Researcher: The target is a polyketide cyclase from Nocardioides, possibly just one domain of it: MRTSYSFSASWVTPASMAEVASVVSDLERYPEWWPQVRAVAKIDDDTARVLCRAALPYTLDLVLHAVSREAPVLEVALSGDLDGWVRWTLSEADGGTRTEFEQEVAARGALAAASYVARPLLRWNHDRMMAGCRAGLERRLV

The starting nanobody, numbered sequentially along its chain, is: QVQLVESGGGLVQVGGSLRLSCVVSGSVDSLARMGWYRQAPGKRREMVADIYGFDRTKYAGSVKGRFTISRDNAKKTSYLQMNNVKPEDTGVYYCRLIYYGDYWGQGTQVTVSS

Predicted complex (target, then binder):
Amino acid sequence: MRTSYSFSASWVTPASMAEVASVVSDLERYPEWWPQVRAVAKIDDDTARVLCRAALPYTLDLVLHAVSREAPVLEVALSGDLDGWVRWTLSEADGGTRTEFEQEVAARGALAAASYVARPLLRWNHDRMMAGCRAGLERRLV
Amino acid sequence: QVQLVESGGGLVQVGGSLRLSCVVSGSVDSLARMGWYRQAPGKRREMVADIYGFDRTKYAGSVKGRFTISRDNAKKTSYLQMNNVKPEDTGVYYCRLIYYGDYWGQGTQVTVSS
């Protein structure tokens, strides 16, 4: 589907699994370390509305819901401007914690329309967001 | 304005089946995140089943294998198929929609009798 996207990334953070899981599972504090997450409003212990903006001049309006917090796997459902899921899988690695990130989303509205003509640009923009995630996580924990 | 209306509750015998429905009305163009919750008297409201993007599902351990959540986006409806019901399934069942906000239905009573 031209409006659906699959993303994956893997990196190692020099911190324990517990430390990484604690940061990743705390949706309310994402703006403190993940610059592309611009604002968070808590709805309940597992649910938050977030605004995200990476390099391109548009803002994603999303509701995130933590579906699973059973380490070493953390799964979050997305709804709003994107519908889908994100899964974090943590494991021990030489030098710290291997973080595997998987995401499957379908774009909605104007972003879905843009997917028919600007798909590589939207994928690049997501890469900028994930680069901010990786760097921010290291700054938060190291 | 978004409204959720549950239906299909009632009396069901142990081992029987019941299908709950939740119709969503209002300015909603995605049912990407729907859930069913239940509350027994004197207990906290608990998650029963969730369905989210790309038809991923999660179930409470106590209902896994017996209950199935589904949705029909064209009808703006979520379903909870309850099979092989047990006395502990008795309670008020609520549907939940997460869209750009968090929306709940009024609830429908399910009573499992022996």

Modeller: All structures and effects on binding here are computed predictions, with nothing measured in an assay.

Researcher: What does G53I in CDR2 do?

Modeller: The variant is predicted to bind better. Gly53 only grazes the target's Gly84 and Trp85, whereas isoleucine packs against its Asp83 and Gly84, plausibly filling spare room. The pose shifts, costing binder Tyr52 its hydrogen bond to target Glu75. This becomes the parent.

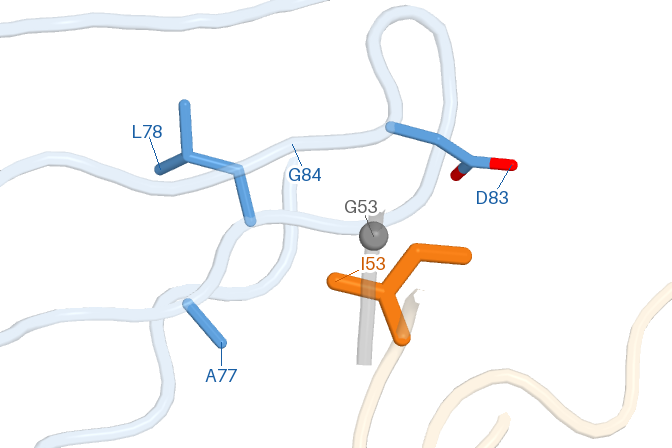
G53I near target Asp83 and Gly84, with the old side chain gray, the new one orange and target residues blue. Here and below, any dashes link polar atoms that lie close in one sampled model; the text counts only contacts that most of the models share.

Researcher: And G101H with D102N, in CDR3?

Modeller: The pair ranks higher and is kept. Asn102 hydrogen-bonds to the backbone of target Ile43, where aspartate only packed, while His101 finds no steady partner. Removing a negative charge near target Asp44 may help, though neither replacement is tried alone.

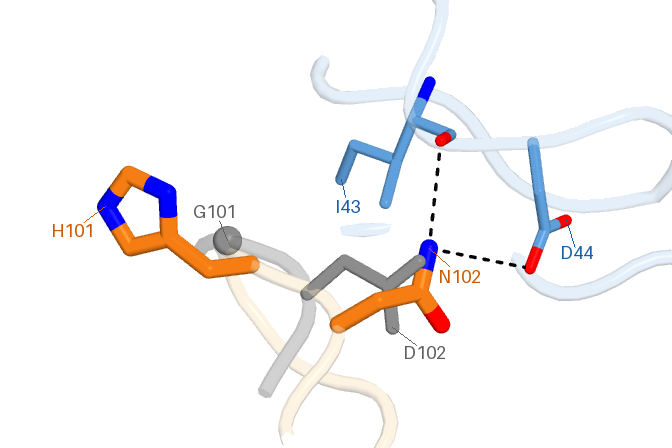
G101H and D102N beside target Ile43 and Asp44.

Researcher: What about S30R and R33F in CDR1?

Modeller: That is expected to be a much weaker binder. Arg30 forms a salt bridge with target Asp83 but sits near the positive Arg108. Phe33 packs on target His65 and Ala77, giving up arginine's hydrogen bond to Thr47. The pose moves and binder Asp29 loses its salt bridge to target Arg108, which may contribute. The parent stays.

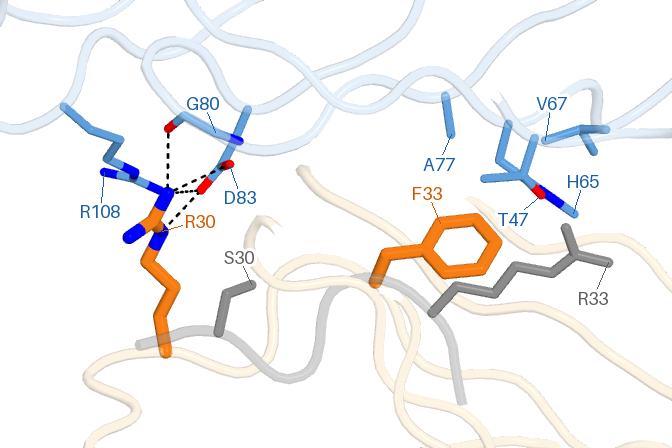
S30R and R33F with target Thr47, His65, Ala77, Asp83 and Arg108.

Researcher: Suppose R33F comes with I53G instead?

Modeller: This ranks higher and becomes the parent. Phe33 again trades the bond to target Thr47 for packing on His65 and Ala77. With Gly53 restored, the pose shifts and binder Ser30 and Ala32 engage target Asp83. Isoleucine's earlier benefit may therefore depend on its neighbours.

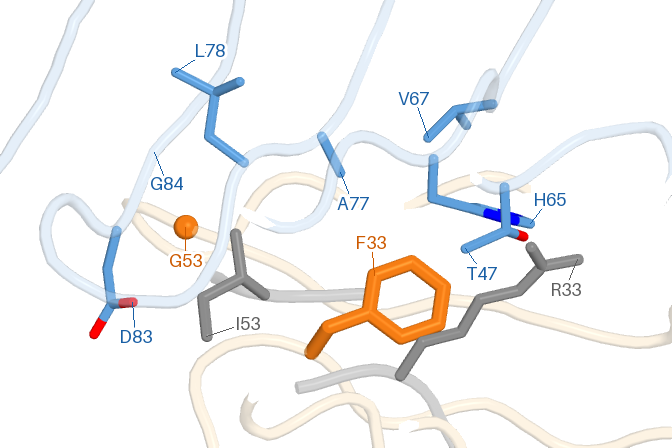
R33F and I53G with target His65, Ala77, Asp83 and Gly84.

Researcher: How do S30R, A32P, T57I and N102S fare together?

Modeller: They are predicted to improve binding, and all carry forward. Arg30 turns serine's hydrogen bond with target Asp83 into a salt bridge and bonds to the Gly80 backbone. Pro32 extends alanine's packing on target Asp83 to Ser79, perhaps also stiffening CDR1. Position 57 stays out of steady contact, and Ser102 loosens the contact with target Ile43. No single replacement can take the credit, but Arg30 and Phe33 evidently can coexist in this background.

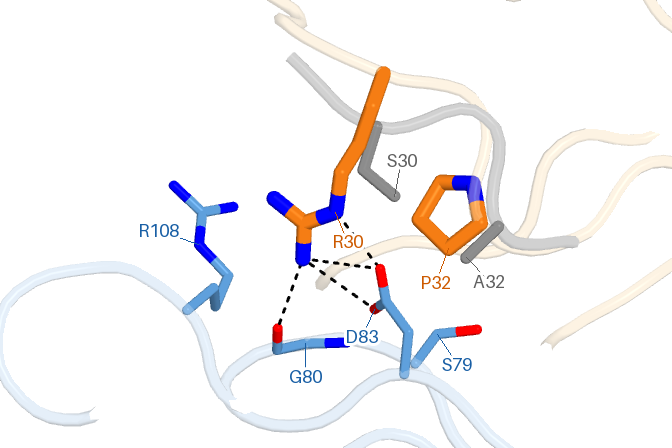
S30R and A32P near target Ser79, Gly80, Asp83 and Arg108.

Researcher: What happens with Y52R and R96Y?

Modeller: The design ranks far lower, with no reliable pose. In the parent, Tyr52 lies against target Val67, Ala77 and Trp85 and hydrogen-bonds to Glu75, while Arg96 pairs with target Asp44 and bonds to Thr47. Disturbing both patches is probably too much.

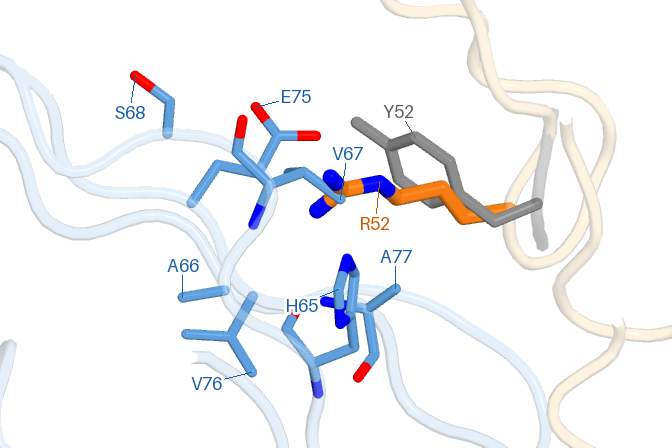
Y52R near target Val67, Glu75 and Ala77, with the variant laid onto the parent's pose.

Researcher: And D29E with R30S?

Modeller: Predicted binding is about the same, so the parent stands. Glu29 reaches target Arg108 for a salt bridge that the shorter aspartate lacks. Ser30 hydrogen-bonds to that arginine but gives up target Asp83 and Gly80. The gains and losses may cancel.

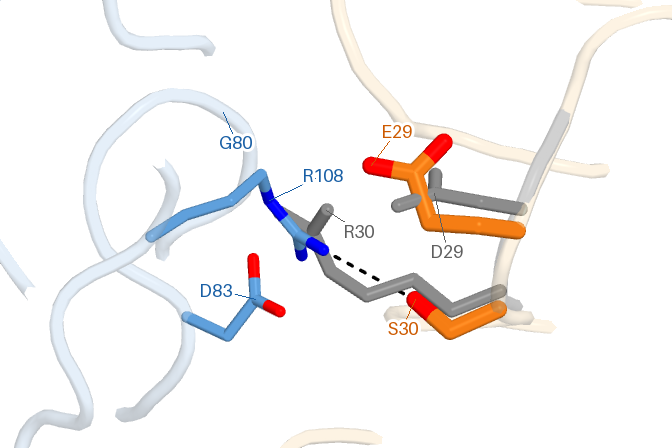
D29E and R30S with target Gly80, Asp83 and Arg108.

Researcher: D29Q on its own?

Modeller: It ranks level with the parent and is not kept. Neither side chain holds a steady target contact, so the charge here seems dispensable.

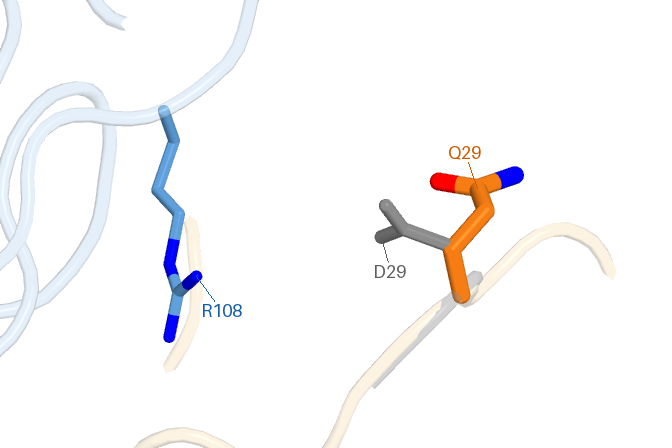
D29Q near target Arg108.

Researcher: What of R30Y with Y99F?

Modeller: The ranking hardly changes, and neither is adopted. Tyr30 packs on and hydrogen-bonds to target Asp83 and Arg108, apparently compensating for the lost salt bridge. Phe99 rests on target Gly80, which tyrosine only brushed.

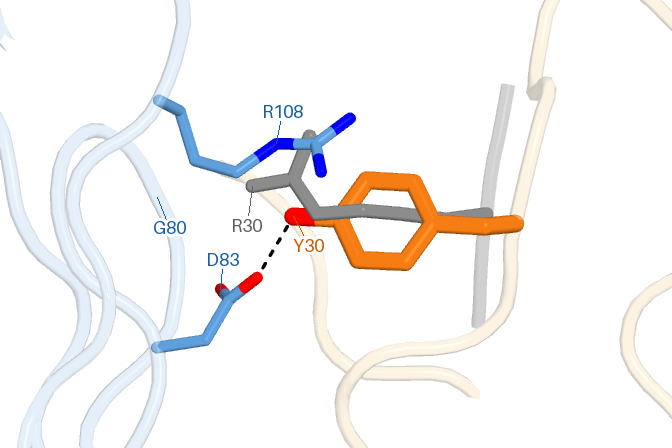
R30Y with target Gly80, Asp83 and Arg108.

Researcher: How about F33V and Y99H?

Modeller: This is expected to bind about as well as the parent, which stays. The smaller Val33 keeps target Ala77 but releases His65, which binder Tyr37 and Asp50 now hydrogen-bond to, possibly making up the difference. His99 adds a backbone hydrogen bond to target Ser79.

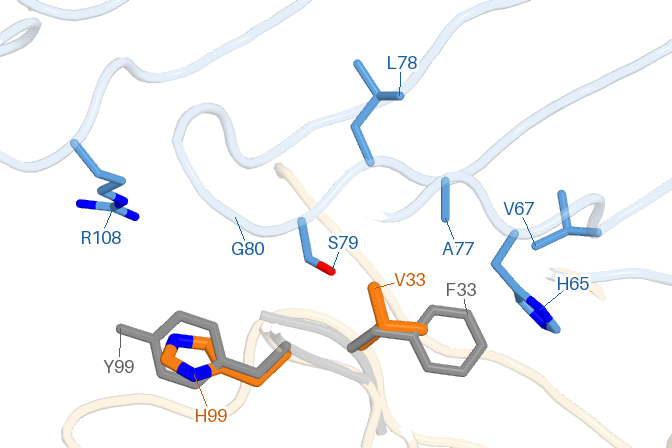
F33V and Y99H with target His65, Ala77 and Ser79.

Researcher: And R56K with Y99M?

Modeller: The variant ranks alongside the parent without replacing it. Lys56, like arginine, pairs with target Glu75 and lies against Trp85, so either long, positive side chain seems to serve. Met99 has as little contact as tyrosine.

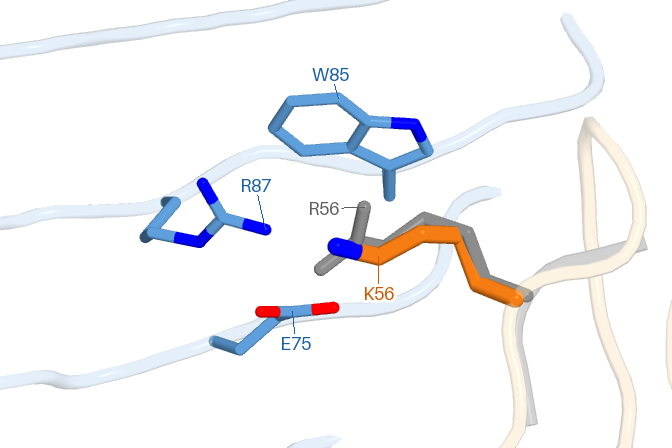
R56K with target Glu75, Trp85 and Arg87.

Researcher: What does Y52R do alongside Y100H?

Modeller: That is predicted to bind worse. Arg52 gains a salt bridge to target Glu75 but loses Trp85. Tyr100 packs among target Arg49, Asp61, Gly80 and Asp81, hydrogen-bonding to Arg49 and Asp81, whereas the smaller histidine only skims that site. The new charge pair apparently cannot repay those losses.

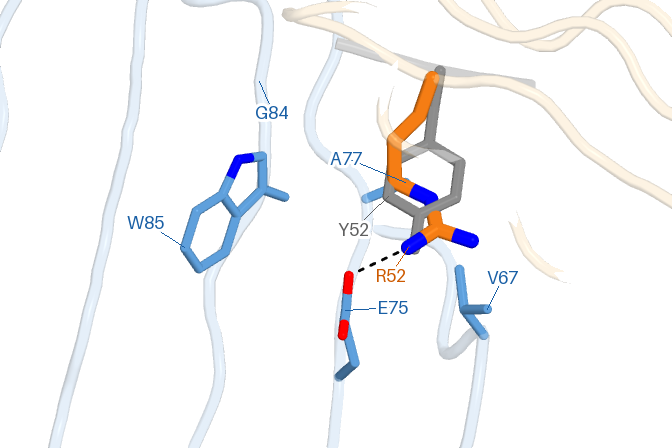
Y52R with target Val67, Glu75, Ala77 and Trp85.

Researcher: Take P32I, F33K, D50E and Y100Q together.

Modeller: They rank much lower, and no dependable pose emerges. The parent's packing through Pro32, Phe33 and Tyr100 is all disturbed, while Asp50 had little contact to lose. The blame cannot be divided.

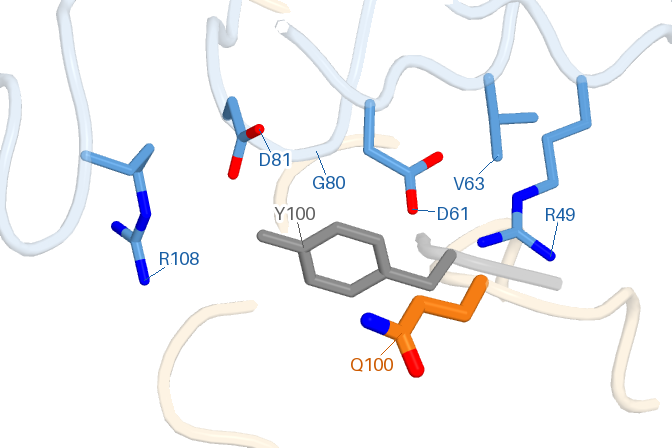
Y100Q with target Arg49, Asp61, Gly80 and Asp81.

Researcher: And D29T, G53D, F54W and Y100W?

Modeller: A far weaker binder is expected, again with an uncertain pose. The parent's Phe54 fits against target Ser4, Gly84 and Glu104 through Ala106. Tryptophan might be too bulky there or at position 100, and Asp53 would bring negative charge near target Asp83, but these are guesses.

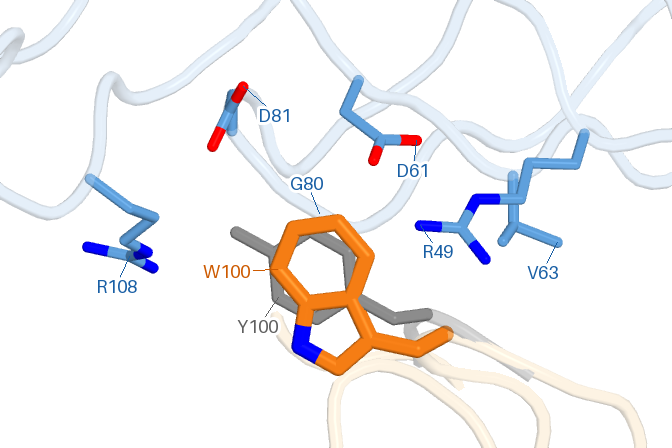
Y100W with target Arg49, Asp61, Gly80 and Asp81.

Researcher: What about P32N, Y52K, K58Q and I98S?

Modeller: Predicted binding is far worse. The pose shifts, with Lys52 leaving tyrosine's patch for target Asp46. Ser98 bonds to target Asp44, abandoning isoleucine's packing on Val63 and His65. Asn32 bonds to target Ser79, and Gln58 loses lysine's faint contact. The new polar links seem a poor exchange for the packing.

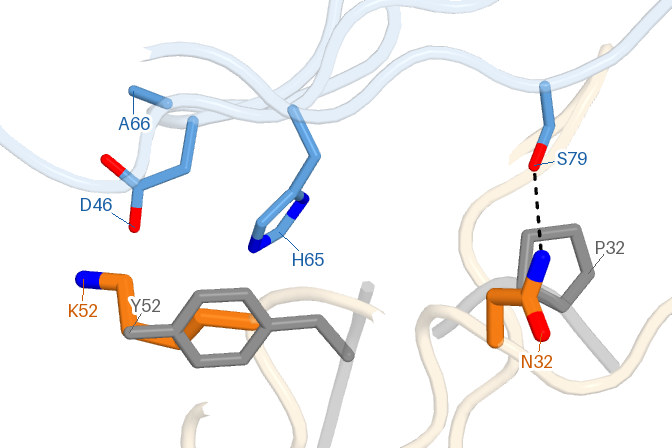
Y52K and P32N with target Asp46, His65 and Ser79, the old binder laid onto the new pose.

Researcher: How does R30E with R96S fare?

Modeller: It ranks far below the parent. Glu30 pairs with target Arg108 but faces the like-charged Asp83. Ser96 loses arginine's links to target Asp44 and Thr47. Either change could account for the drop.

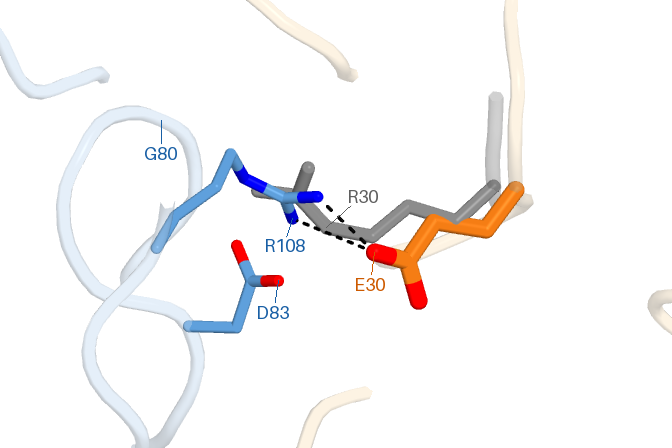
R30E with target Gly80, Asp83 and Arg108.

Researcher: And F33R alone?

Modeller: It is predicted to bind much worse. Arg33 still packs on target His65 and Ala77 and adds a hydrogen bond to His65, but binder Tyr100 loses its hold on target Arg49. Given that valine is tolerated, this spot probably prefers a nonpolar side chain in the current parent.

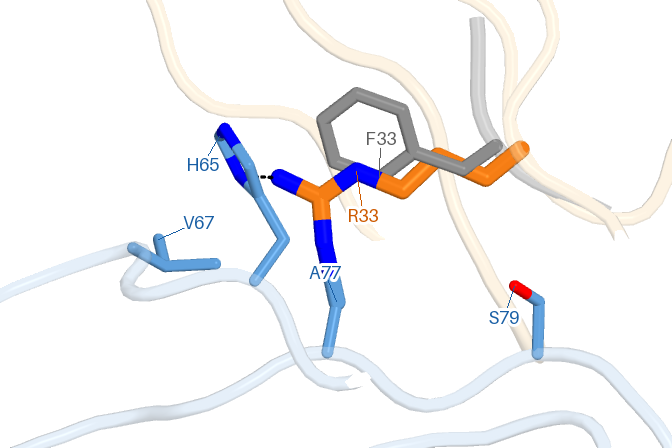
F33R with target His65, Val67, Ala77 and Ser79.

Researcher: What do Y52P and I98T give?

Modeller: A much weaker binder is expected. Pro52 scarcely reaches the target, forfeiting tyrosine's packing and its bond to Glu75. Thr98 rests on target Thr47 instead of Val63 and His65. The pose shifts and binder Arg30, Pro32 and Phe54 lose contacts too, suggesting that the replaced residues help seat the loops.

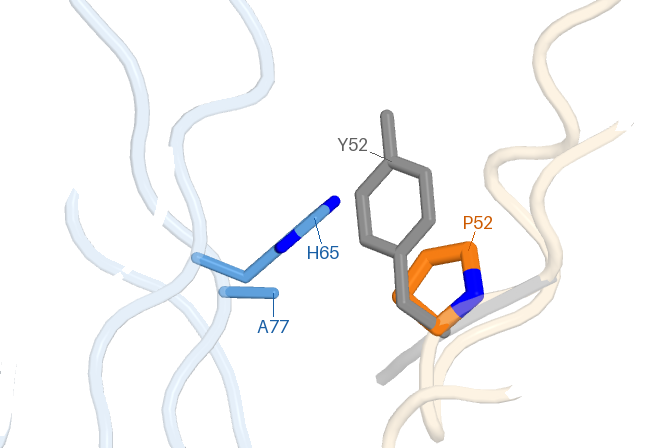
Y52P near target His65 and Ala77, the old binder laid onto the new pose.

Researcher: Which design is best overall?

Modeller: The parent from round five, which ranks far above the start and has a confidently predicted interface. It carries S30R, A32P, R33F, T57I, G101H and D102S: QVQLVESGGGLVQVGGSLRLSCVVSGSVDRLPFMGWYRQAPGKRREMVADIYGFDRIKYAGSVKGRFTISRDNAKKTSYLQMNNVKPEDTGVYYCRLIYYHSYWGQGTQVTVSS

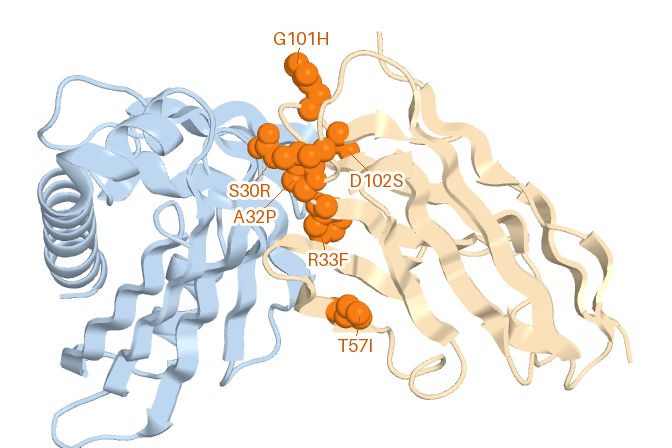
The final complex, with the target pale blue, the binder pale orange and side chains that differ from the start as orange spheres.

Researcher: So what does this target want from a binder?

Modeller: The predictions favor aromatic and nonpolar packing across its strands, supported by charge pairs. Keep binder Tyr52 by target Glu75 and Trp85, Phe54 by Gly84 and Val105, Ile98 on Val63 and His65, and Tyr100 between Arg49 and Asp81. Keep Arg96 opposite target Asp44. Support for these comes from contacts and combined replacements, so their individual worth is uncertain.

Binder position 33 favors phenylalanine or valine over target Ala77, with Pro32 and Gly53 as compatible neighbours. Position 56 takes arginine or lysine against target Glu75. Position 30 accepts arginine, tyrosine or, alongside Glu29, serine, while positions 29 and 99 are permissive.

The predictions argue against a positive charge at 33 in this background, against shrinking the main packing residues, and against trading their fit for a new salt bridge. An acidic residue at 30, facing target Asp83, is also suspect.